# Side-chain replacements in a minibinder against a bacterial plasmid stabilization protein

The target was a bacterial plasmid stabilization protein.

Target sequence: MGLAELELHPEAVAEAKATREWYAERSPRAAARFVIELDGALGRIREFPDLWPSYLHGTRRCLLHHFPYQIVYRQLDDVIQVVAVAHCRRRPGYWRHR

Starting binder sequence: MTPEEYFAKYDSIIAQVESNLKKLRKTGSKEEKKRLMKKIRDLSNEQYDLYMQFKDQYGDKDDEFAIKYDDENE

In silico complex, binder last:
């Protein structure tokens, strides 16, 4: 099964980095696990981009397993664009302008 | 529900998602692929709904529980 190309919006990259740093200040092991789970979620999206639940503004969402974060993404032809690495408590759609 | 009960239920949903993904990767049948995709999508929605129940009960502690899960399950 082939994998589609995946691009992260710069603000989604910033969110991932900030989140990893937030956990690293509290538990280096949690930060490492967050990175593993983030990579796992990105992999699931690449492998099955149509599988995950529809979300706001033409996007889909893929929830991390043991962190309160979701990957918000949309498909543009042959490219998957990750628009947010969003804490689930943030206001829904805050990323809509990206 | 207690955090232990929440995580047990949550982990069960995750295990079902992963099991069905494994089947999805291996099947050649269009009908079975459709069935598995619907199942996984329903489980993913259940996962989100469960998190929302947890958030309503435990509020701002979700990050703390994510940290503690790592420490307690080593």
């Amino acid at each position: 099964m082939g994998l589609a190309e995946l691009e992260l919006h710069p603000e989604a990259v910033a969110e991932a980095k900030a989140t990893r740093e937030w956990y690293a200040e509290r538990s280096p092991r949690a930060a490492a696990r967050f990175v593993i789970e983030l990579d796992g979620a990105l992999g699931r999206i690449r492998e099955f981009p149509d599988l995950w639940p529809s979300y706001l503004h033409g996007t889909r969402r893929c929830l991390l397993h043991h962190f309160p974060y979701q990957i918000v993404y949309r498909q543009l032809d042959d490219v998957i664009q990750v628009v947010a690495v969003a804490h689930c408590r943030r206001r829904p759609g805050y990323w809509r302008h990206r | 529900m207690t955090p232990e009960e929440y995580f047990a239920k949550y982990d069960s949903i995750i295990a079902q998602v992963e099991s069905n993904l494994k089947k999805l990767r291996k099947t050649g049948s269009k009908e079975e692929k459709k069935r598995l995709m619907k199942k996984i999508r329903d489980l993913s929605n259940e996962q989100y709904d469960l998190y929302m129940q947890f958030k309503d009960q435990y509020g701002d502690k979700d990050d703390e529980f994510a940290i503690k899960y790592d420490d307690e399950n080593e």

All structures and statements about binding here came from computation, and none from experiment.

1. The binder replacements R41M, N45W and Y69T made the modelled interaction far weaker than that of the starting design. Originally, binder R41 had hydrogen-bonded to the backbone of target D50 and L51, binder N45 to target R61, and binder Y69 to target H66. The mutant could not be placed reliably on the target, so its contacts offered no explanation, and it was dropped.

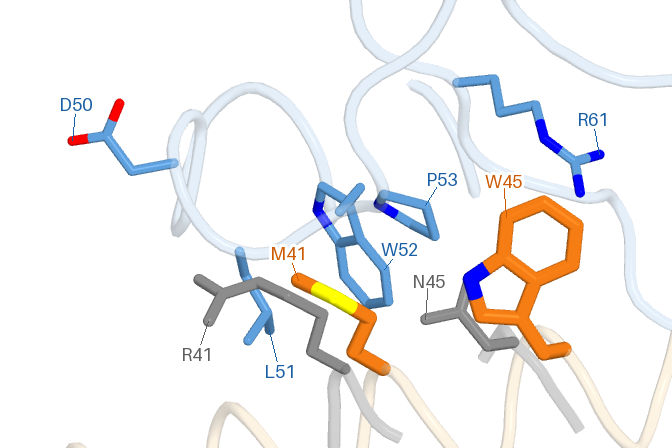
Binder replacements R41M and N45W, with old side chains in gray, new ones in orange, and target D50, L51, W52, P53 and R61 in blue. Each close-up shows one of several predicted models, with close polar atoms joined by dashes; the description keeps to bonds found in a majority of the models.

2. With E18R, A66M and Y69N, predicted affinity was about that of the start, which was retained. R18 in binder helix 1 gained a hydrogen bond to target H65. In helix 3, M66 met target P68 where alanine had met R33 and F67, and N69 lost the tyrosine's hold on target H66. Gains and losses may have cancelled.

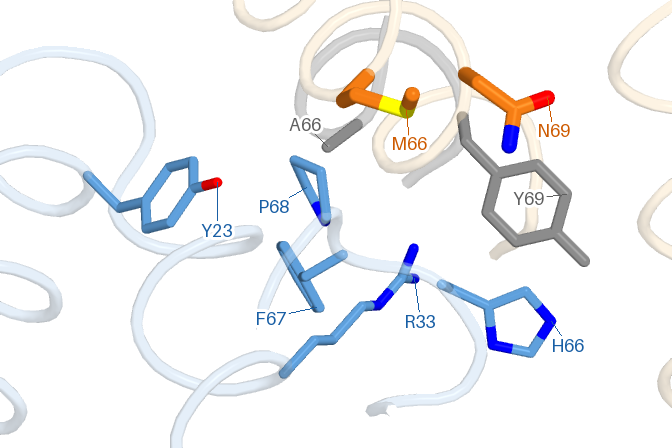
Binder replacements A66M and Y69N with target R33, H66, F67 and P68.

3. The mutant carrying L24G and R41M was predicted to bind far more weakly than the start and was discarded. Glycine, which tends to destabilize helices, removed a helix 1 contact with target F48. Methionine in helix 2 could not reproduce the arginine's hydrogen bonds to the target backbone at D50 and L51. R41M had now accompanied two large losses, suggesting that these bonds mattered, although it was not tested alone.

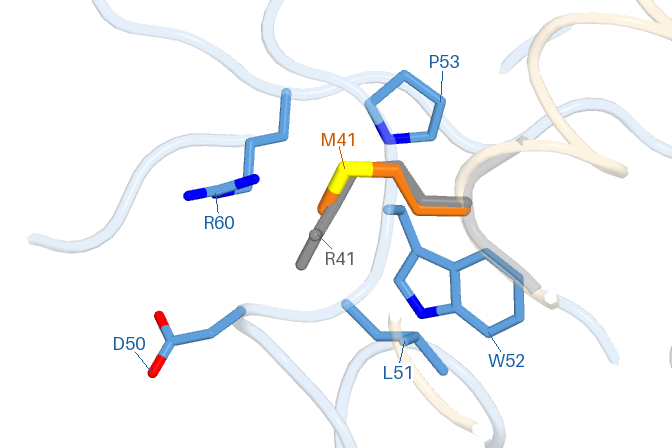
Binder replacement R41M with target D50, L51, W52, P53 and R60.

4. Y51I and D70I raised predicted affinity, and this mutant became the best design so far. In binder helix 2, I51 lay against target L63 and C88, whereas tyrosine had touched P68 and C88. In helix 3, I70 gave up a salt bridge to target R33 but rested against R29, A30, R33 and F67. A hydrophobic residue may suit this patch of aromatic ring, alanine and arginine stems, though either replacement could have driven the gain.

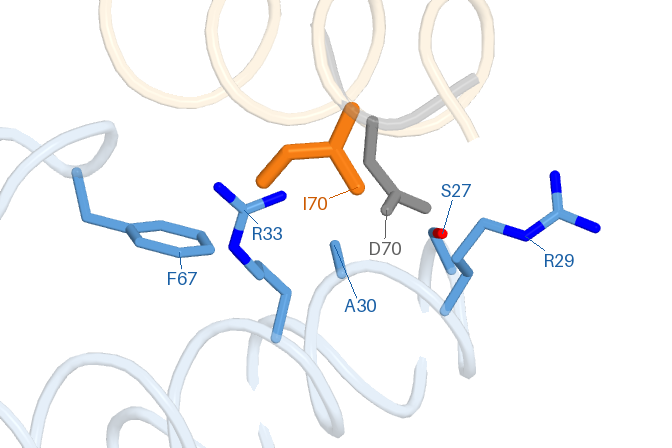
Binder replacement D70I with target R29, A30, R33 and F67.

5. The modelled interaction got stronger with I51M and E74Q, and both were carried forward. Binder M51 kept target L63 but left C88, while the terminal Q74 stayed against target R29 without the glutamate's salt bridge to R33. Elsewhere, binder F7 and A66 reached target H66 and F67, respectively, and binder Y10 lost its hydrogen bonds to the target backbone. Flexible methionine may have let the helices settle differently, but the contacts did not clearly explain the gain.

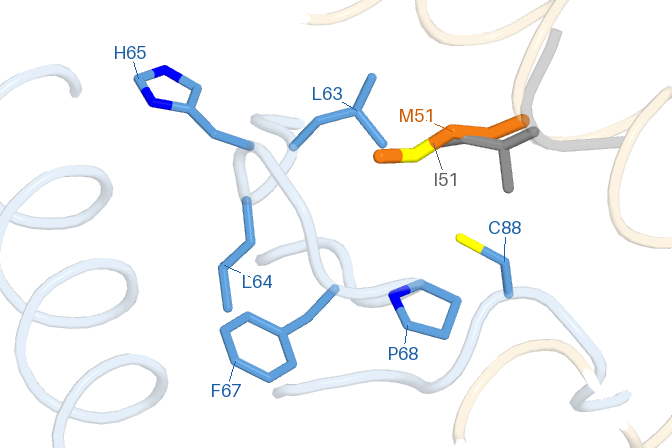
Binder replacement I51M with target L63, F67, P68 and C88.

6. S44Q, A66V and D71E lowered predicted affinity and were not adopted. Binder V66 still touched target F67, and binder E71 added a salt bridge and a backbone hydrogen bond to target R29. In helix 2, Q44 reached target W52 as well as the P53 that serine had touched. Larger residues at binder positions 44 or 66 may have crowded the interface despite the added contacts.

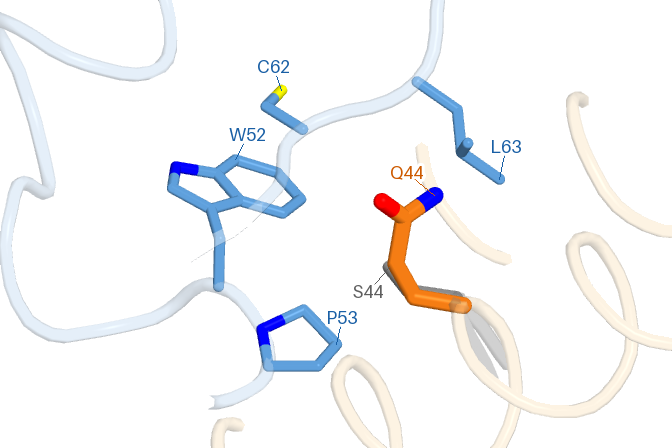
Binder replacement S44Q with target W52, P53, C62 and L63.

7. Combining G59Q with D62S gave a mutant predicted to bind more weakly than the best design so far, which stayed in place. Binder D62, in helix 3, had leaned on target P68 and formed a salt bridge with R89. Neither S62 nor the loop residue Q59 held a steady contact. Serine may have been too small to cover the proline, or the binder loop may have needed glycine's flexibility.

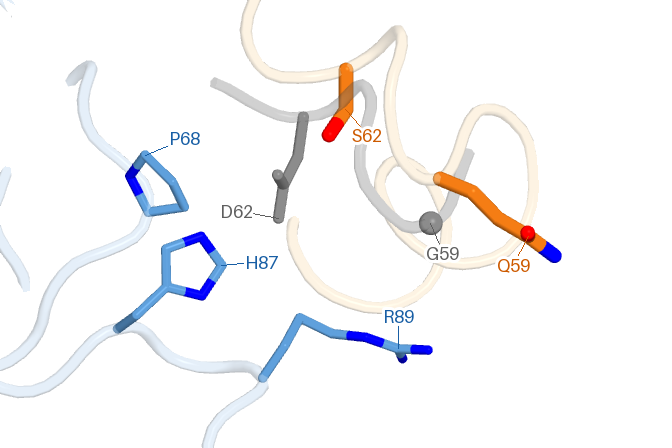
Binder replacements D62S and G59Q with target P68, H87 and R89.

8. Predicted affinity was far lower after D62Y and D71L, so neither was kept. Binder Y62 still touched target P68, but the salt bridges from binder positions 62 and 63 to target R89 disappeared. L71 exchanged a hydrogen bond to target S27 for contacts with R29. The bulk of tyrosine or the loss of a polar group at position 71 could have been responsible.

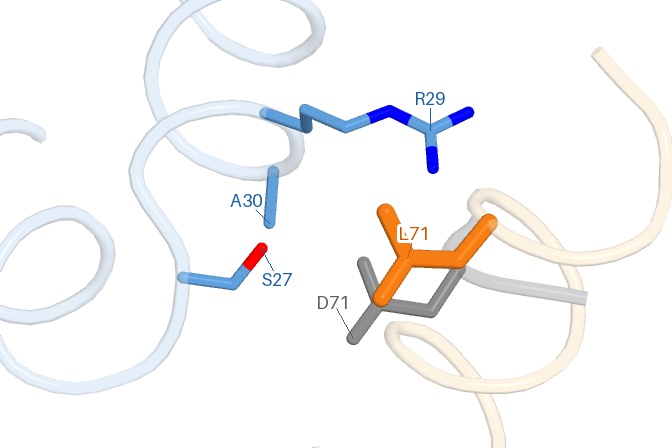
Binder replacement D71L with target S27, R29 and A30.

9. Y10I and D63M left the modelled interaction essentially unchanged and were set aside. Binder I10, like the tyrosine, only grazed the target. M63 lost the aspartate's hydrogen bonds to target Y23 and H87 and its salt bridge to R89, but nestled among target W22, Y23, Y69 and H87. Nonpolar contact with these rings may have compensated, as may a new salt bridge from binder D60 to target R89.

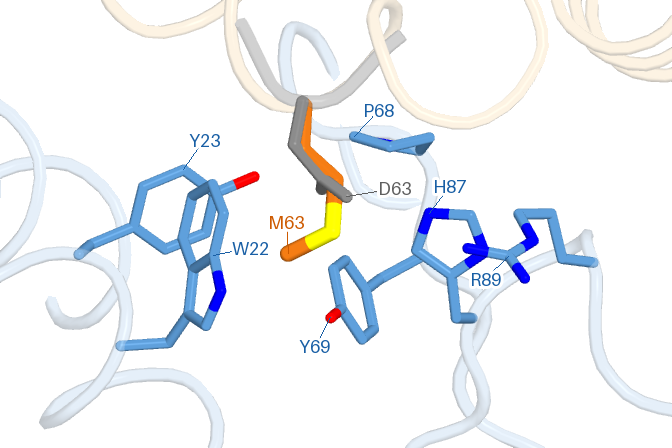
Binder replacement D63M with target W22, Y23, Y69, H87 and R89.

10. With F7L and D71E, the modelled interaction got weaker, and the best design so far stood. Binder F7, in helix 1, had rested against target H66, a contact leucine did not maintain. Binder E71 paired with target R29, but binder D62 and D63 lost their salt bridges to target R89. Losing the aromatic contact was a plausible cause, though not an isolated one.

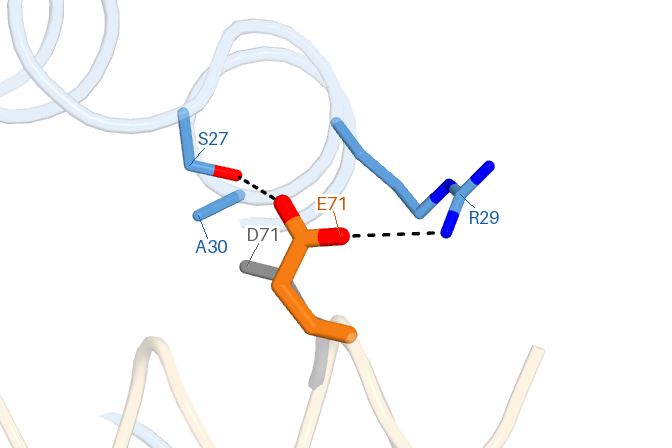
Binder replacement D71E with target S27, R29 and A30.

11. The mutant with Y10I, D62V and D71E was predicted to bind more tightly and became the best design so far. Binder I10 remained marginal, while binder Q47 regained a hydrogen bond to the backbone of target L64. V62 covered target P68 without pairing with R89, suggesting that a compact hydrophobic group could stand in for the charge. The longer E71 kept the hydrogen bond to target S27 and formed a salt bridge with R29. Since D71E had also appeared in two mutants of lower predicted affinity, and Y10I in a neutral one, the credit belonged to the combination.

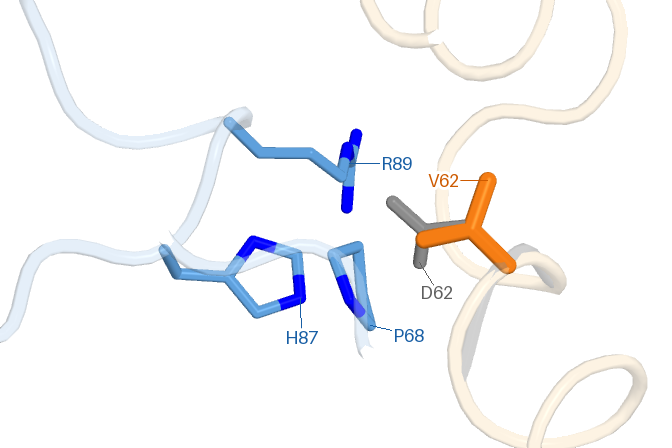
Binder replacement D62V with target P68, H87 and R89.

12. I14V and K55I made little difference to predicted affinity and were not retained. In binder helix 1, the shorter V14 kept target H65 but lost H66. In helix 2, I55 touched target C88 and R89 just as lysine had, suggesting that this contact did not require a positive charge.

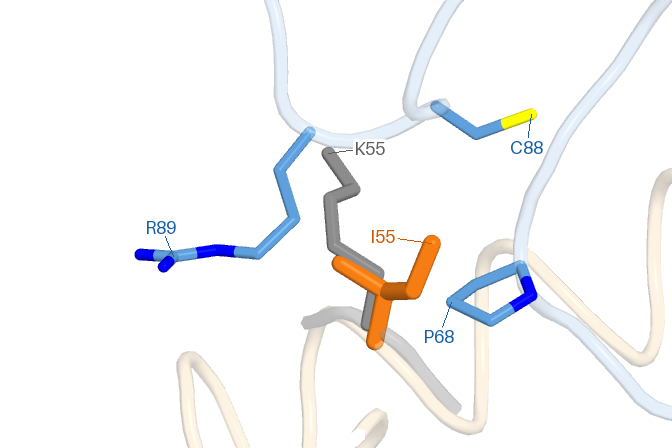
Binder replacement K55I with target P68, C88 and R89.

13. Pairing I14V with N45H gave a mutant predicted to bind about as tightly as the best design so far, which it did not displace. Binder V14 again touched only target H65. In helix 2, H45 preserved the asparagine's contact with target P53 and its hydrogen bond to R61, probably because histidine can also accept a hydrogen bond.

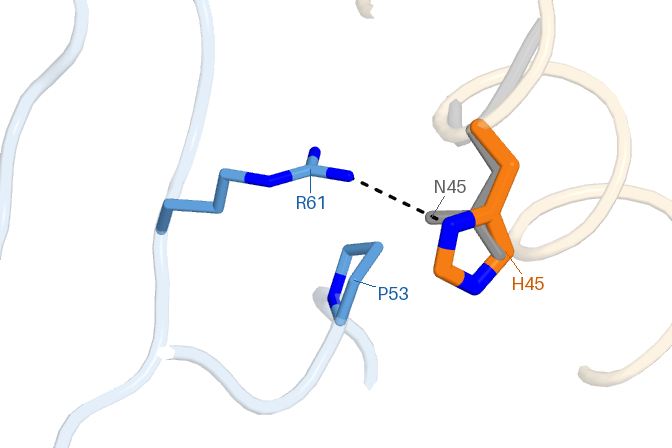
Binder replacement N45H with target P53 and R61.

14. The modelled interaction held steady with I10E and I67V, and neither was carried forward. Binder E10 gained a hydrogen bond to the backbone of target H66, while binder Q47 lost its bond to target L64. In helix 3, V67 kept target Y23 and A30 but no longer reached R26. These changes may have offset one another.

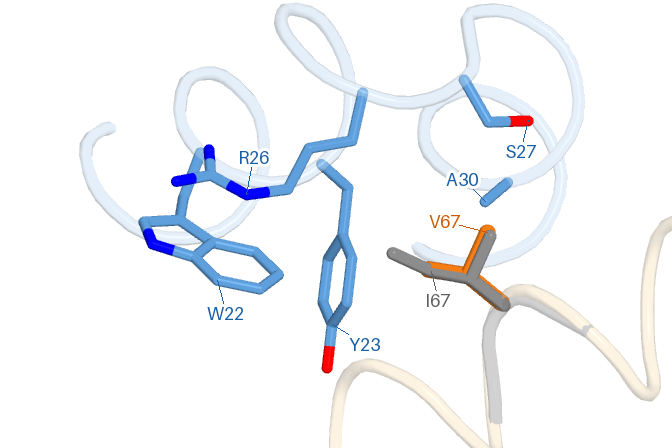
Binder replacement I67V with target Y23, R26 and A30.

15. After M37Y and V62I, predicted affinity was much the same, and the mutant was set aside. In binder helix 2, Y37 kept target L51 and added a hydrogen bond to D50. I62 extended from target P68 to H87 and R89, while binder A66 lost touch with target F67. The larger side chains thus brought more contact without evident benefit.

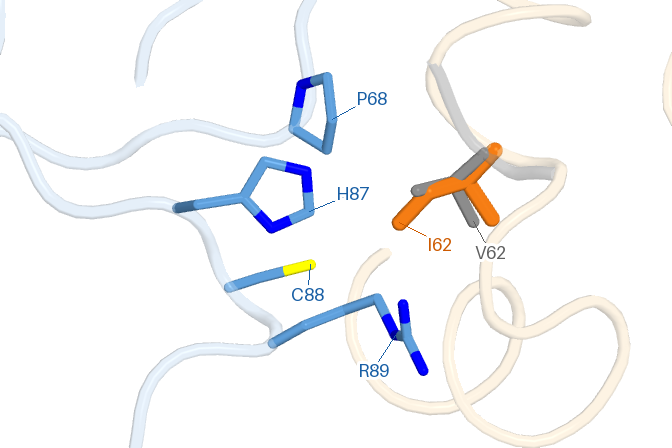
Binder replacement V62I with target P68, H87, C88 and R89.

16. M37Q and G59R left predicted affinity about level and were not adopted. Binder Q37 lay against target L51 as methionine had, and the loop residue R59, like glycine, only brushed target R89. Binder D63 lost some contact with target H87, at no apparent cost.

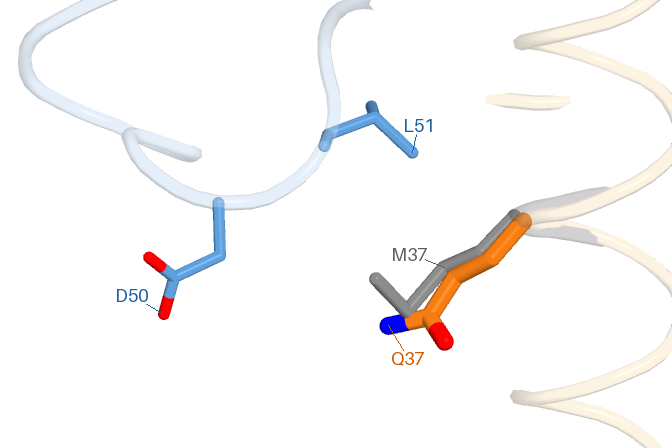
Binder replacement M37Q with target D50 and L51.

The best design overall was mutant 11, which was predicted to bind far more tightly than the start and had a confidently modelled interface. It differed from the start by Y10I, Y51M, D62V, D70I, D71E and E74Q.

Final binder sequence: MTPEEYFAKIDSIIAQVESNLKKLRKTGSKEEKKRLMKKIRDLSNEQYDLMMQFKDQYGDKVDEFAIKYIEENQ

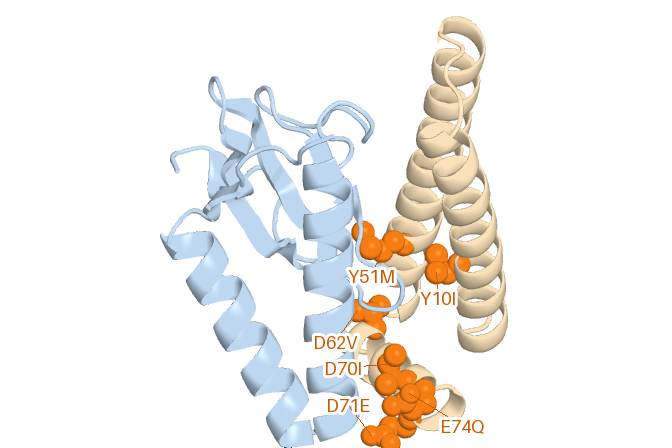
The final complex, with the target in pale blue, the binder in pale orange and side chains that differ from the start as orange spheres.

The predictions favored a binder that covered the target's nonpolar patches while keeping specific hydrogen bonds. In helix 1, this meant aromatic F7 and aliphatic I14 beside target H66, with V17, L21 and L24 over target F48 and W52. In helix 2, it meant arginine at 41 for the backbone of target D50 and L51, a small residue at 44 against target P53, a hydrogen-bond acceptor at 45 for target R61, and methionine at 51 near target P68 and C88. In helix 3, it meant valine or isoleucine at 62 on target P68, aspartate or methionine at 63 among target W22, Y23 and H87, isoleucine at 70 against target A30 and F67, and a carboxylate at 71 near target S27 and R29.

Binder positions 10, 14, 37, 55 and 67 tolerated some variation. The predictions disfavored mutants with methionine at 41, glycine at 24, tryptophan at 45, glutamine at 44, serine or tyrosine at 62, or leucine at 7 or 71. Because every mutant combined replacements, these preferences for individual positions remained inferences.